Designing a minibinder against a type I restriction-modification specificity protein

The binder covers a largely helical, hydrophobic surface, bordered by loops and polar side chains, on a bacterial protein containing a type I restriction-modification DNA specificity domain. All structures and binding effects here are computed, and none has been measured.

Target sequence: MTNLYTGNSINATQKQLYFSSGVGINYIATKDVDFNGNITYDNGIKIPDTYLDGFKISQPQSILLCLEGGSAGRKIGMLDQIVCFGNKLCSLSFYSGNNKFLYYFLQSPQFLNDFKENKSGIIGGVSLKNLGNISIPLVPLTEQARISQRVEQLFEKVNQF

Starting binder, 63 residues: DSVTRELILQILQAKIGKLLKQIKDEERIKKIENRFLSVLKEAGYSDEEIEEVREEFEELRRQ

Predicted structure:
Amino acid sequence: MTNLYTGNSINATQKQLYFSSGVGINYIATKDVDFNGNITYDNGIKIPDTYLDGFKISQPQSILLCLEGGSAGRKIGMLDQIVCFGNKLCSLSFYSGNNKFLYYFLQSPQFLNDFKENKSGIIGGVSLKNLGNISIPLVPLTEQARISQRVEQLFEKVNQF
Amino acid sequence: DSVTRELILQILQAKIGKLLKQIKDEERIKKIENRFLSVLKEAGYSDEEIEEVREEFEELRRQ
Repeated sequence: MTNLYTGNSINATQKQLYFSSGVGINYIATKDVDFNGNITYDNGIKIPDTYLDGFKISQPQSILLCLEGGSAGRKIGMLDQIVCFGNKLCSLSFYSGNNKFLYYFLQSPQFLNDFKENKSGIIGGVSLKNLGNISIPLVPLTEQARISQRVEQLFEKVNQF
Repeated sequence: DSVTRELILQILQAKIGKLLKQIKDEERIKKIENRFLSVLKEAGYSDEEIEEVREEFEELRRQ
């Protein structure tokens, strides 16, 4: 079972007046997540503590997945710090499970095909409801860790050249 | 177990495919593909499994 929620939009006036001070929690938009799983945190937009009541936050080890537009399903990254984030991104985490396994499963052909089949609407996005209906395999927790470690080990061997 | 091994392979193929799409140099693409096939062999994947991966790389290049 996964915890799913989208973030908050901010406009250019809010960015300039309140969120460009260099103080607060980093705010991650779709442009800050690349196609290789990298997240750029130091983009200049931060949400100060005094404004946090109006913002959803996500935790380290949670996943950000783009749900809308041409990048939907293709931009994905795992967080290493607390963030606020945009409304086109979904935060995903297991309530009880290994979030690295979730991160890698969301990059599998099985998931991506199901995601693609659930695209709807004029913009071609996937709703939170439809995302929540996509099956995730029941894998024991110890196997989730083993799979995650094995994927990392083998990928690193390839990527070191 | 065979289900776990197949899931690992599918995830790796997707990640490698994504990496290769960002590379324009054909020689670098082939080096990465060959390296991946070698890594799979060392990890104990069968020759049949490895050949299926090779065929998929060739199919992707035709698109």

The binder meets this surface with two helices. Each candidate makes one or more substitutions in the baseline, meaning the best binder so far.

1. Thr4, on the binder's first helix, rests against target Ile147. Grafting Thr4 to Glu onto the baseline leaves its predicted grip about unchanged, so Thr stays. Glu keeps that contact and forms a salt bridge with target Arg146, but also approaches the negative Glu143. Attraction and repulsion may cancel.

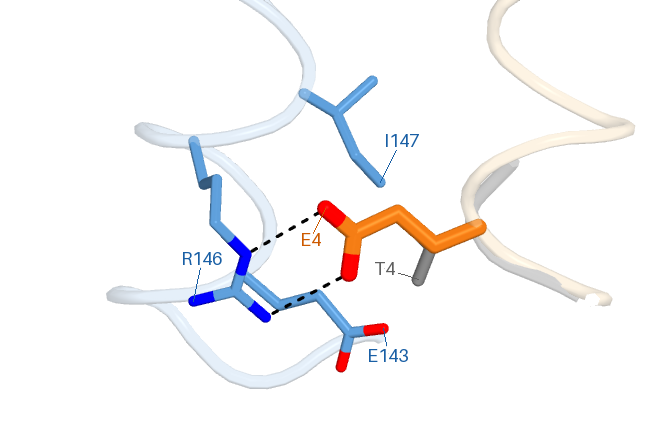
Thr4 to Glu near target Glu143, Arg146 and Ile147, with the old side chain gray, the new one orange and target residues blue. Here and below, any dashes link polar atoms that lie close in one sampled model; the text counts only contacts that most of the models share.

2. Ile32, on the second helix, only grazes target Val158. Assuming the binder acquires Ile32 to Val, the complex is expected to be about as stable as before, and Ile stays. Val grazes the same residue, so the missing methyl group probably contributes little.

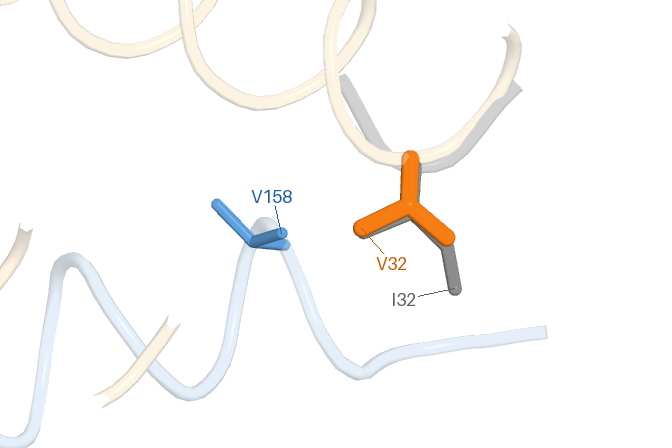
Ile32 to Val beside target Val158.

3. This candidate combines Ile11 to Val, Leu12 to Tyr and Lys15 to Arg. The original first-helix residues together cover target Tyr104, Ser108, Val151, Leu154 and Phe155. Carrying all three, the binder is predicted to be far weaker and is set aside. It has no reliable modelled placement, so there are no new contacts to read. Disrupted hydrophobic packing is plausible, but no single substitution can be blamed.

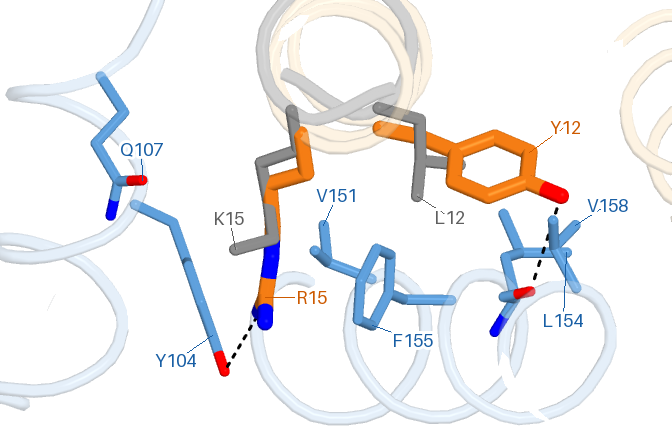
Leu12 to Tyr and Lys15 to Arg, with target Tyr104, Gln107, Val151, Leu154, Phe155 and Val158.

4. Ala14, on the first helix, brushes target Gln107 and Pro109. Putting Ala14 to Gly into the baseline improves its predicted grip, and Gly is carried forward. Its own contacts remain faint, while binder Ile11 trades target Ser108 for Phe105 and binder Gln10 eases off Pro109. Glycine usually costs helix stability, but here removing the methyl may let the helix settle more comfortably.

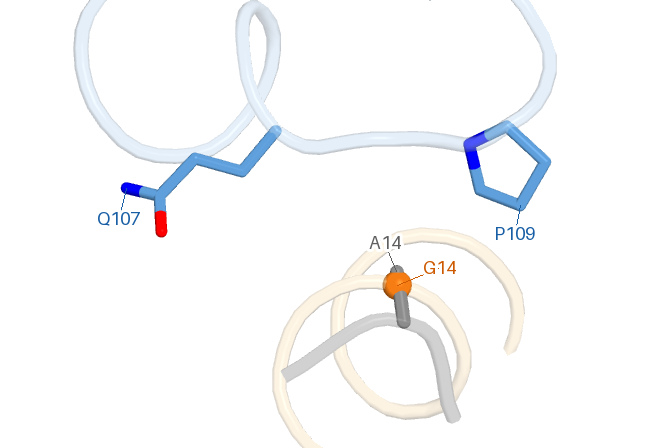
Ala14 to Gly beside target Gln107 and Pro109.

5. Val39, on the second helix, nestles against target Leu154, Lys157 and Val158. With Val39 to Tyr, the modelled complex is far less stable, so Val stays. Tyr keeps the latter two contacts but loses Leu154, as does binder Ala43, and binder Arg35 loses its hydrogen bond to the target's Lys157 backbone. Despite new contacts along the first helix, the ring seems too bulky for this seat.

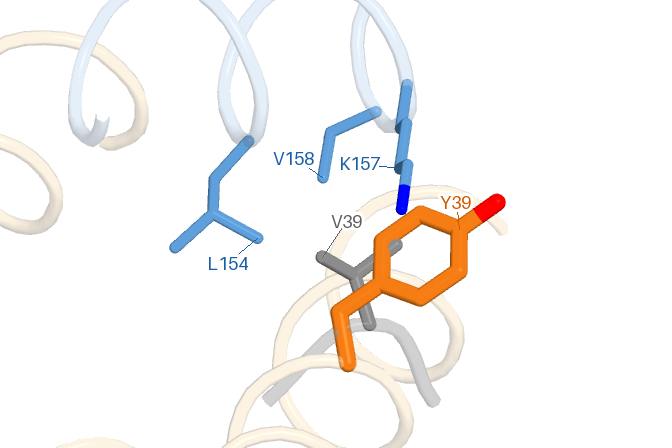
Val39 to Tyr among target Leu154, Lys157 and Val158.

6. Gln10, on the first helix, now just skims target Ser108 and Pro109. Carrying Gln10 to Glu, the binder is predicted to bind much like the baseline, which keeps Gln. Glu skims those residues and Gln110, and binder Thr4 gains a hydrogen bond to target Glu143. A polar side chain of similar shape appears acceptable even when charged.

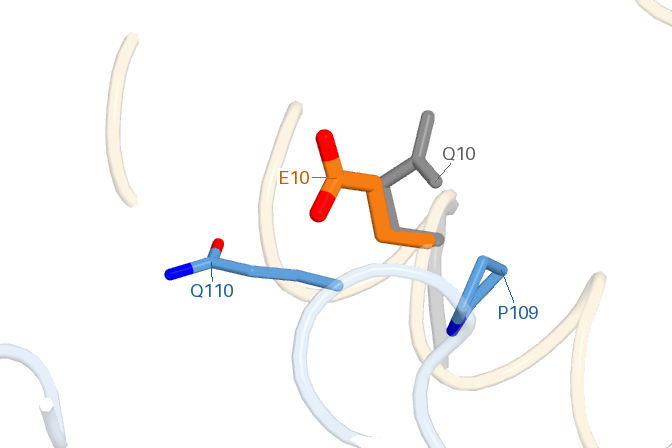
Gln10 to Glu near target Pro109 and Gln110.

7. Here Ile8 to Met, Lys18 to Leu and Val39 to Arg come together. Ile8 touches target Ile147, Arg150 and Val151, Lys18 touches Phe35 and hydrogen-bonds to the Arg74 backbone, and Val39 sits as before. Grafting on the trio greatly loosens the predicted grip, and it is dropped. Met loses target Val151, Leu moves to Gln107, and Arg exchanges hydrophobic packing for hydrogen bonds to the backbone of Gln153 and Leu154. Another large residue at 39 is suspect, though its effect is not isolated.

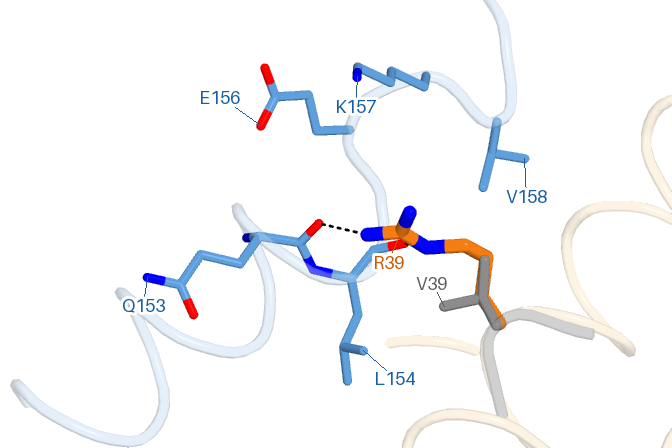
Val39 to Arg, with target Gln153, Leu154, Glu156, Lys157 and Val158.

8. This candidate has Ile16 to Val, Lys21 to Arg and Lys30 to Asp. Ile16, on the first helix, touches target Phe155 and Val158, while neither lysine makes a lasting contact. Assuming the binder acquires all three, the complex is predicted to be more stable, and they enter the baseline. Val retains only Phe155, and Arg and Asp stay clear of the target. Among other shifts, binder Gln10 gains packing and a backbone hydrogen bond with target Gln110, while binder Lys18 loses its bond to Arg74. The contacts do not reveal which substitution helps.

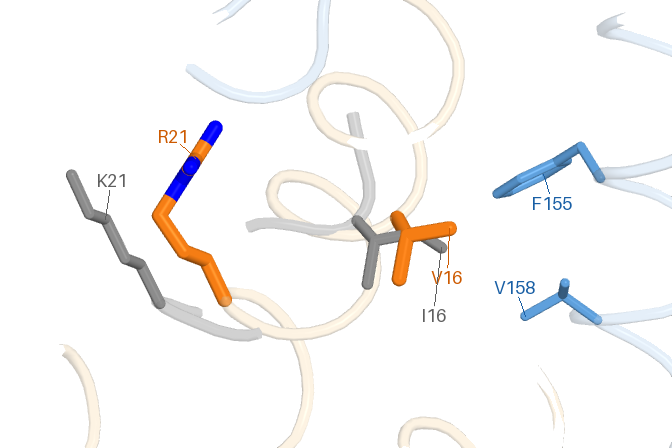
Ile16 to Val and Lys21 to Arg, with target Phe155 and Val158.

9. Ile8, on the first helix, lies across target Ile147, Arg150 and Val151. Carrying Ile8 to Thr, the binder has about the same predicted strength, and Ile is retained. Thr holds only Arg150, which suggests that the other two contacts are dispensable.

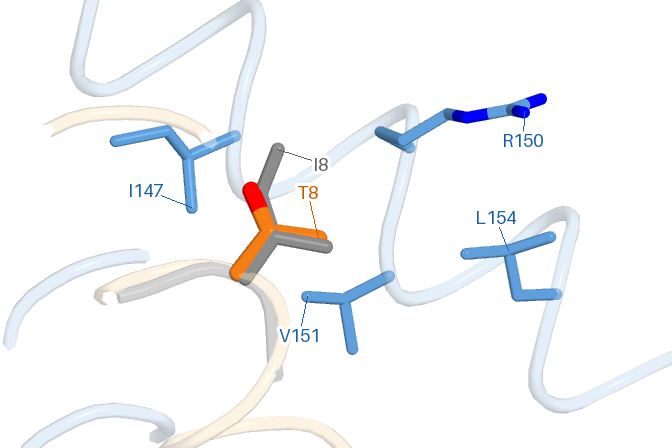
Ile8 to Thr near target Ile147, Arg150, Val151 and Leu154.

10. Gln10 now leans on target Pro109 and Gln110 and hydrogen-bonds to the latter's backbone. Introducing Gln10 to Ala sharply loosens the predicted grip, so Gln stays. Ala makes only glancing contact with Ser108 and Pro109, and binder Gln13 also loses Pro109. Alanine probably lacks the reach and polarity that this edge favors.

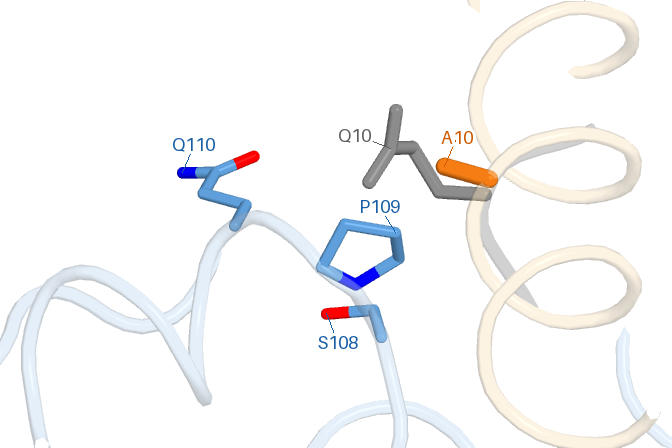
Gln10 to Ala beside target Ser108, Pro109 and Gln110.

11. Lys15, on the first helix, lies along target Tyr104, Val151 and Phe155. Given Lys15 to Asn, the complex is expected to be less stable, and the baseline stands. Asn touches Gln107 and Phe155 but loses Tyr104 and Val151. Lysine's hydrocarbon stem likely supplies nonpolar surface that a short amide cannot.

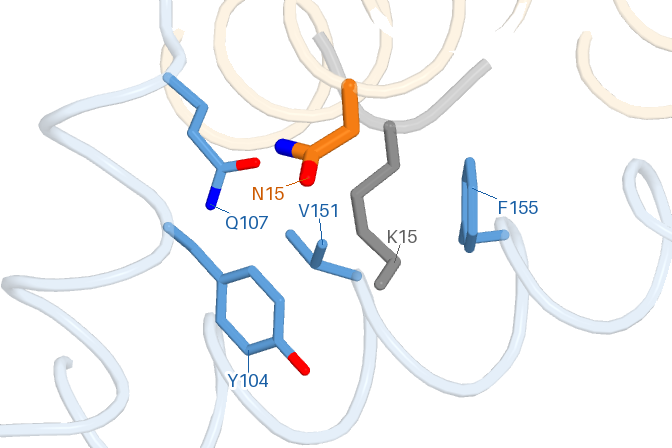
Lys15 to Asn among target Tyr104, Gln107, Val151 and Phe155.

12. This candidate joins Ile8 to Met, Gln10 to Phe and Lys18 to Phe. Ile8 and Gln10 sit as in candidates 9 and 10, while Lys18 touches target Asn36 and hydrogen-bonds to Gln107. Carrying these, the binder is predicted to be much weaker and is discarded. Met keeps only target Arg150, Phe10 makes faint contacts, and Phe18 meets Arg74, Ile76, Gln107 and Leu112. The new packing may not repay two lost hydrogen bonds, but the individual effects cannot be separated.

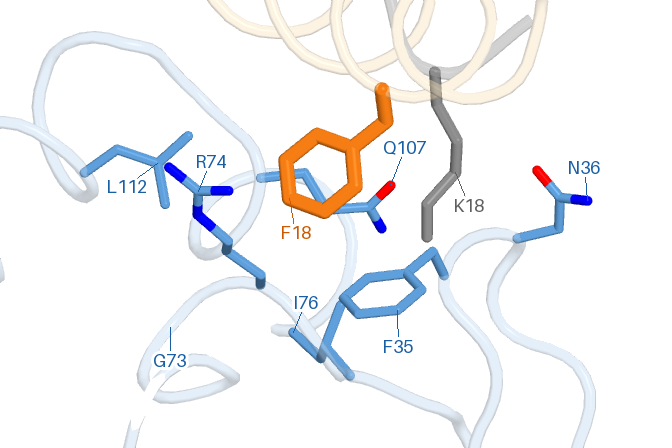
Lys18 to Phe, with target Phe35, Asn36, Gly73, Arg74, Ile76, Gln107 and Leu112.

13. Gln10 still touches target Pro109 and Gln110, with its hydrogen bond intact. Grafting Gln10 to Met onto the baseline loosens its predicted grip, so Gln remains. Met spreads over target Phe105, Ser108, Pro109 and Gln110 but forms no hydrogen bond. Since Ala fares worse still and Glu was tolerated on an earlier baseline, both length and polarity seem to count.

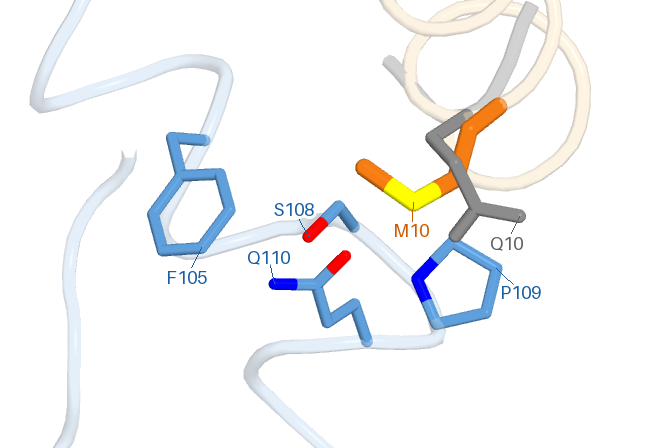
Gln10 to Met against target Phe105, Ser108, Pro109 and Gln110.

14. Gly14 has only light contact with target Gln107 and Pro109. Assuming the binder acquires Gly14 to Met, the modelled complex is far less stable, and Gly is kept. Met reaches target Gln107 and Leu112, but binder Leu7 loses Phe105, Pro137 and Ile147 while gaining Phe101. As Gly also outperforms Ala, a side chain here may wedge the helix out of position.

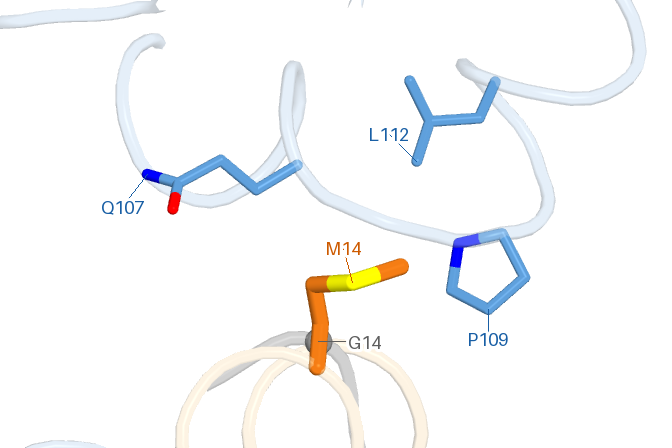
Gly14 to Met near target Gln107, Pro109 and Leu112.

15. Lys15 still rests on target Tyr104, Val151 and Phe155. Carrying Lys15 to Leu, the binder is predicted to be stronger, and this becomes the baseline. Leu contacts Tyr104, Gln107 and Phe155, and binder Leu12 regains Val151, although binder Gln10 lets go of Gln110. Leucine likely covers the aromatic rings without bringing a charge against them, which also fits the weaker prediction for Asn.

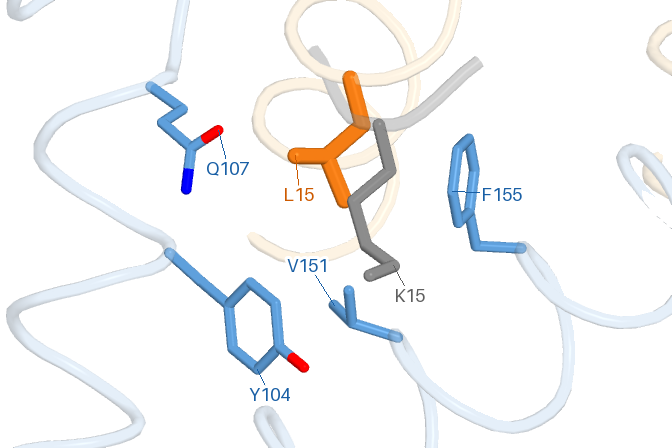
Lys15 to Leu among target Tyr104, Gln107, Val151 and Phe155.

16. Arg35, on the second helix, touches target Val158. Adding Arg35 to Lys leaves the predicted grip essentially unchanged, so Arg stays. Lys contacts target Phe161 instead, suggesting that either long, positive side chain serves.

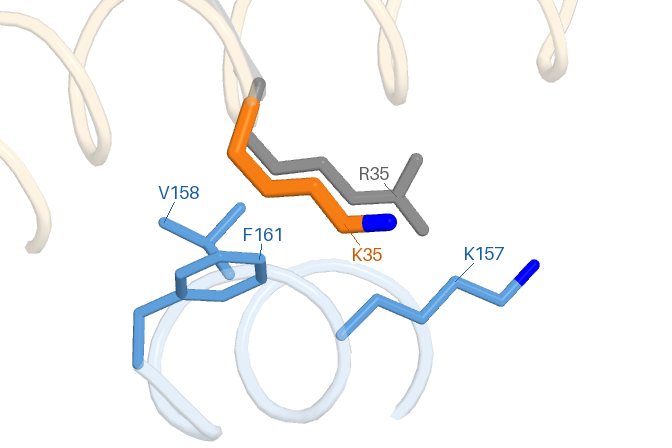
Arg35 to Lys near target Lys157, Val158 and Phe161.

The best design overall is candidate 15, which carries Ala14 to Gly, Lys15 to Leu, Ile16 to Val, Lys21 to Arg and Lys30 to Asp. It has a confidently modelled interface and is predicted to bind far better than the starting binder.

Final binder: DSVTRELILQILQGLVGKLLRQIKDEERIDKIENRFLSVLKEAGYSDEEIEEVREEFEELRRQ

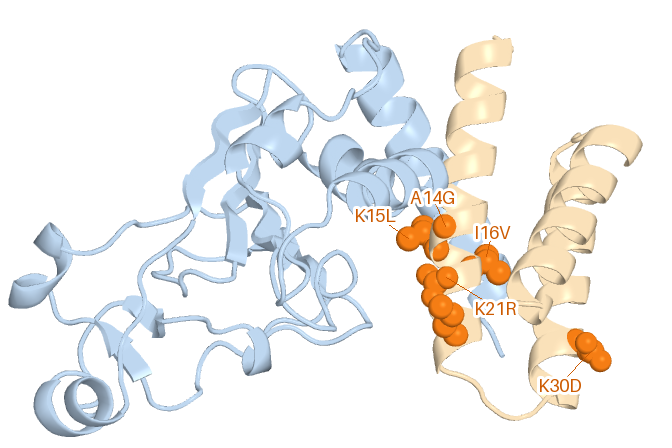
The whole final complex, with the target pale blue, the binder pale orange and side chains that differ from the start as orange spheres.

For this target, the predictions favor a hydrophobic stripe along the first helix. Binder Leu7, Ile11, Leu12, Leu15, Val16 and Leu19 cover target Phe101, Tyr104, Phe105, Val151, Leu154 and Phe155, with Leu preferred over Lys or Asn at 15. Position 14 does best with no side chain. On the second helix, Phe36, a compact Val39 and Ala43 cover target Leu154 and Val158.

The rim favors polar residues. Binder Thr4 hydrogen-bonds to target Glu143, Lys18 to Gln107 and the Arg74 backbone, and Gln22 to Asn36. Gln or Glu suits position 10, although the final design lacks its hydrogen bond to Gln110. Positions 4, 8, 32 and 35 tolerate the single substitutions tried. The predictions argue against bulk at 14 or 39, a short polar residue at 15, and Ala or Met at 10, even where a substitution adds contacts.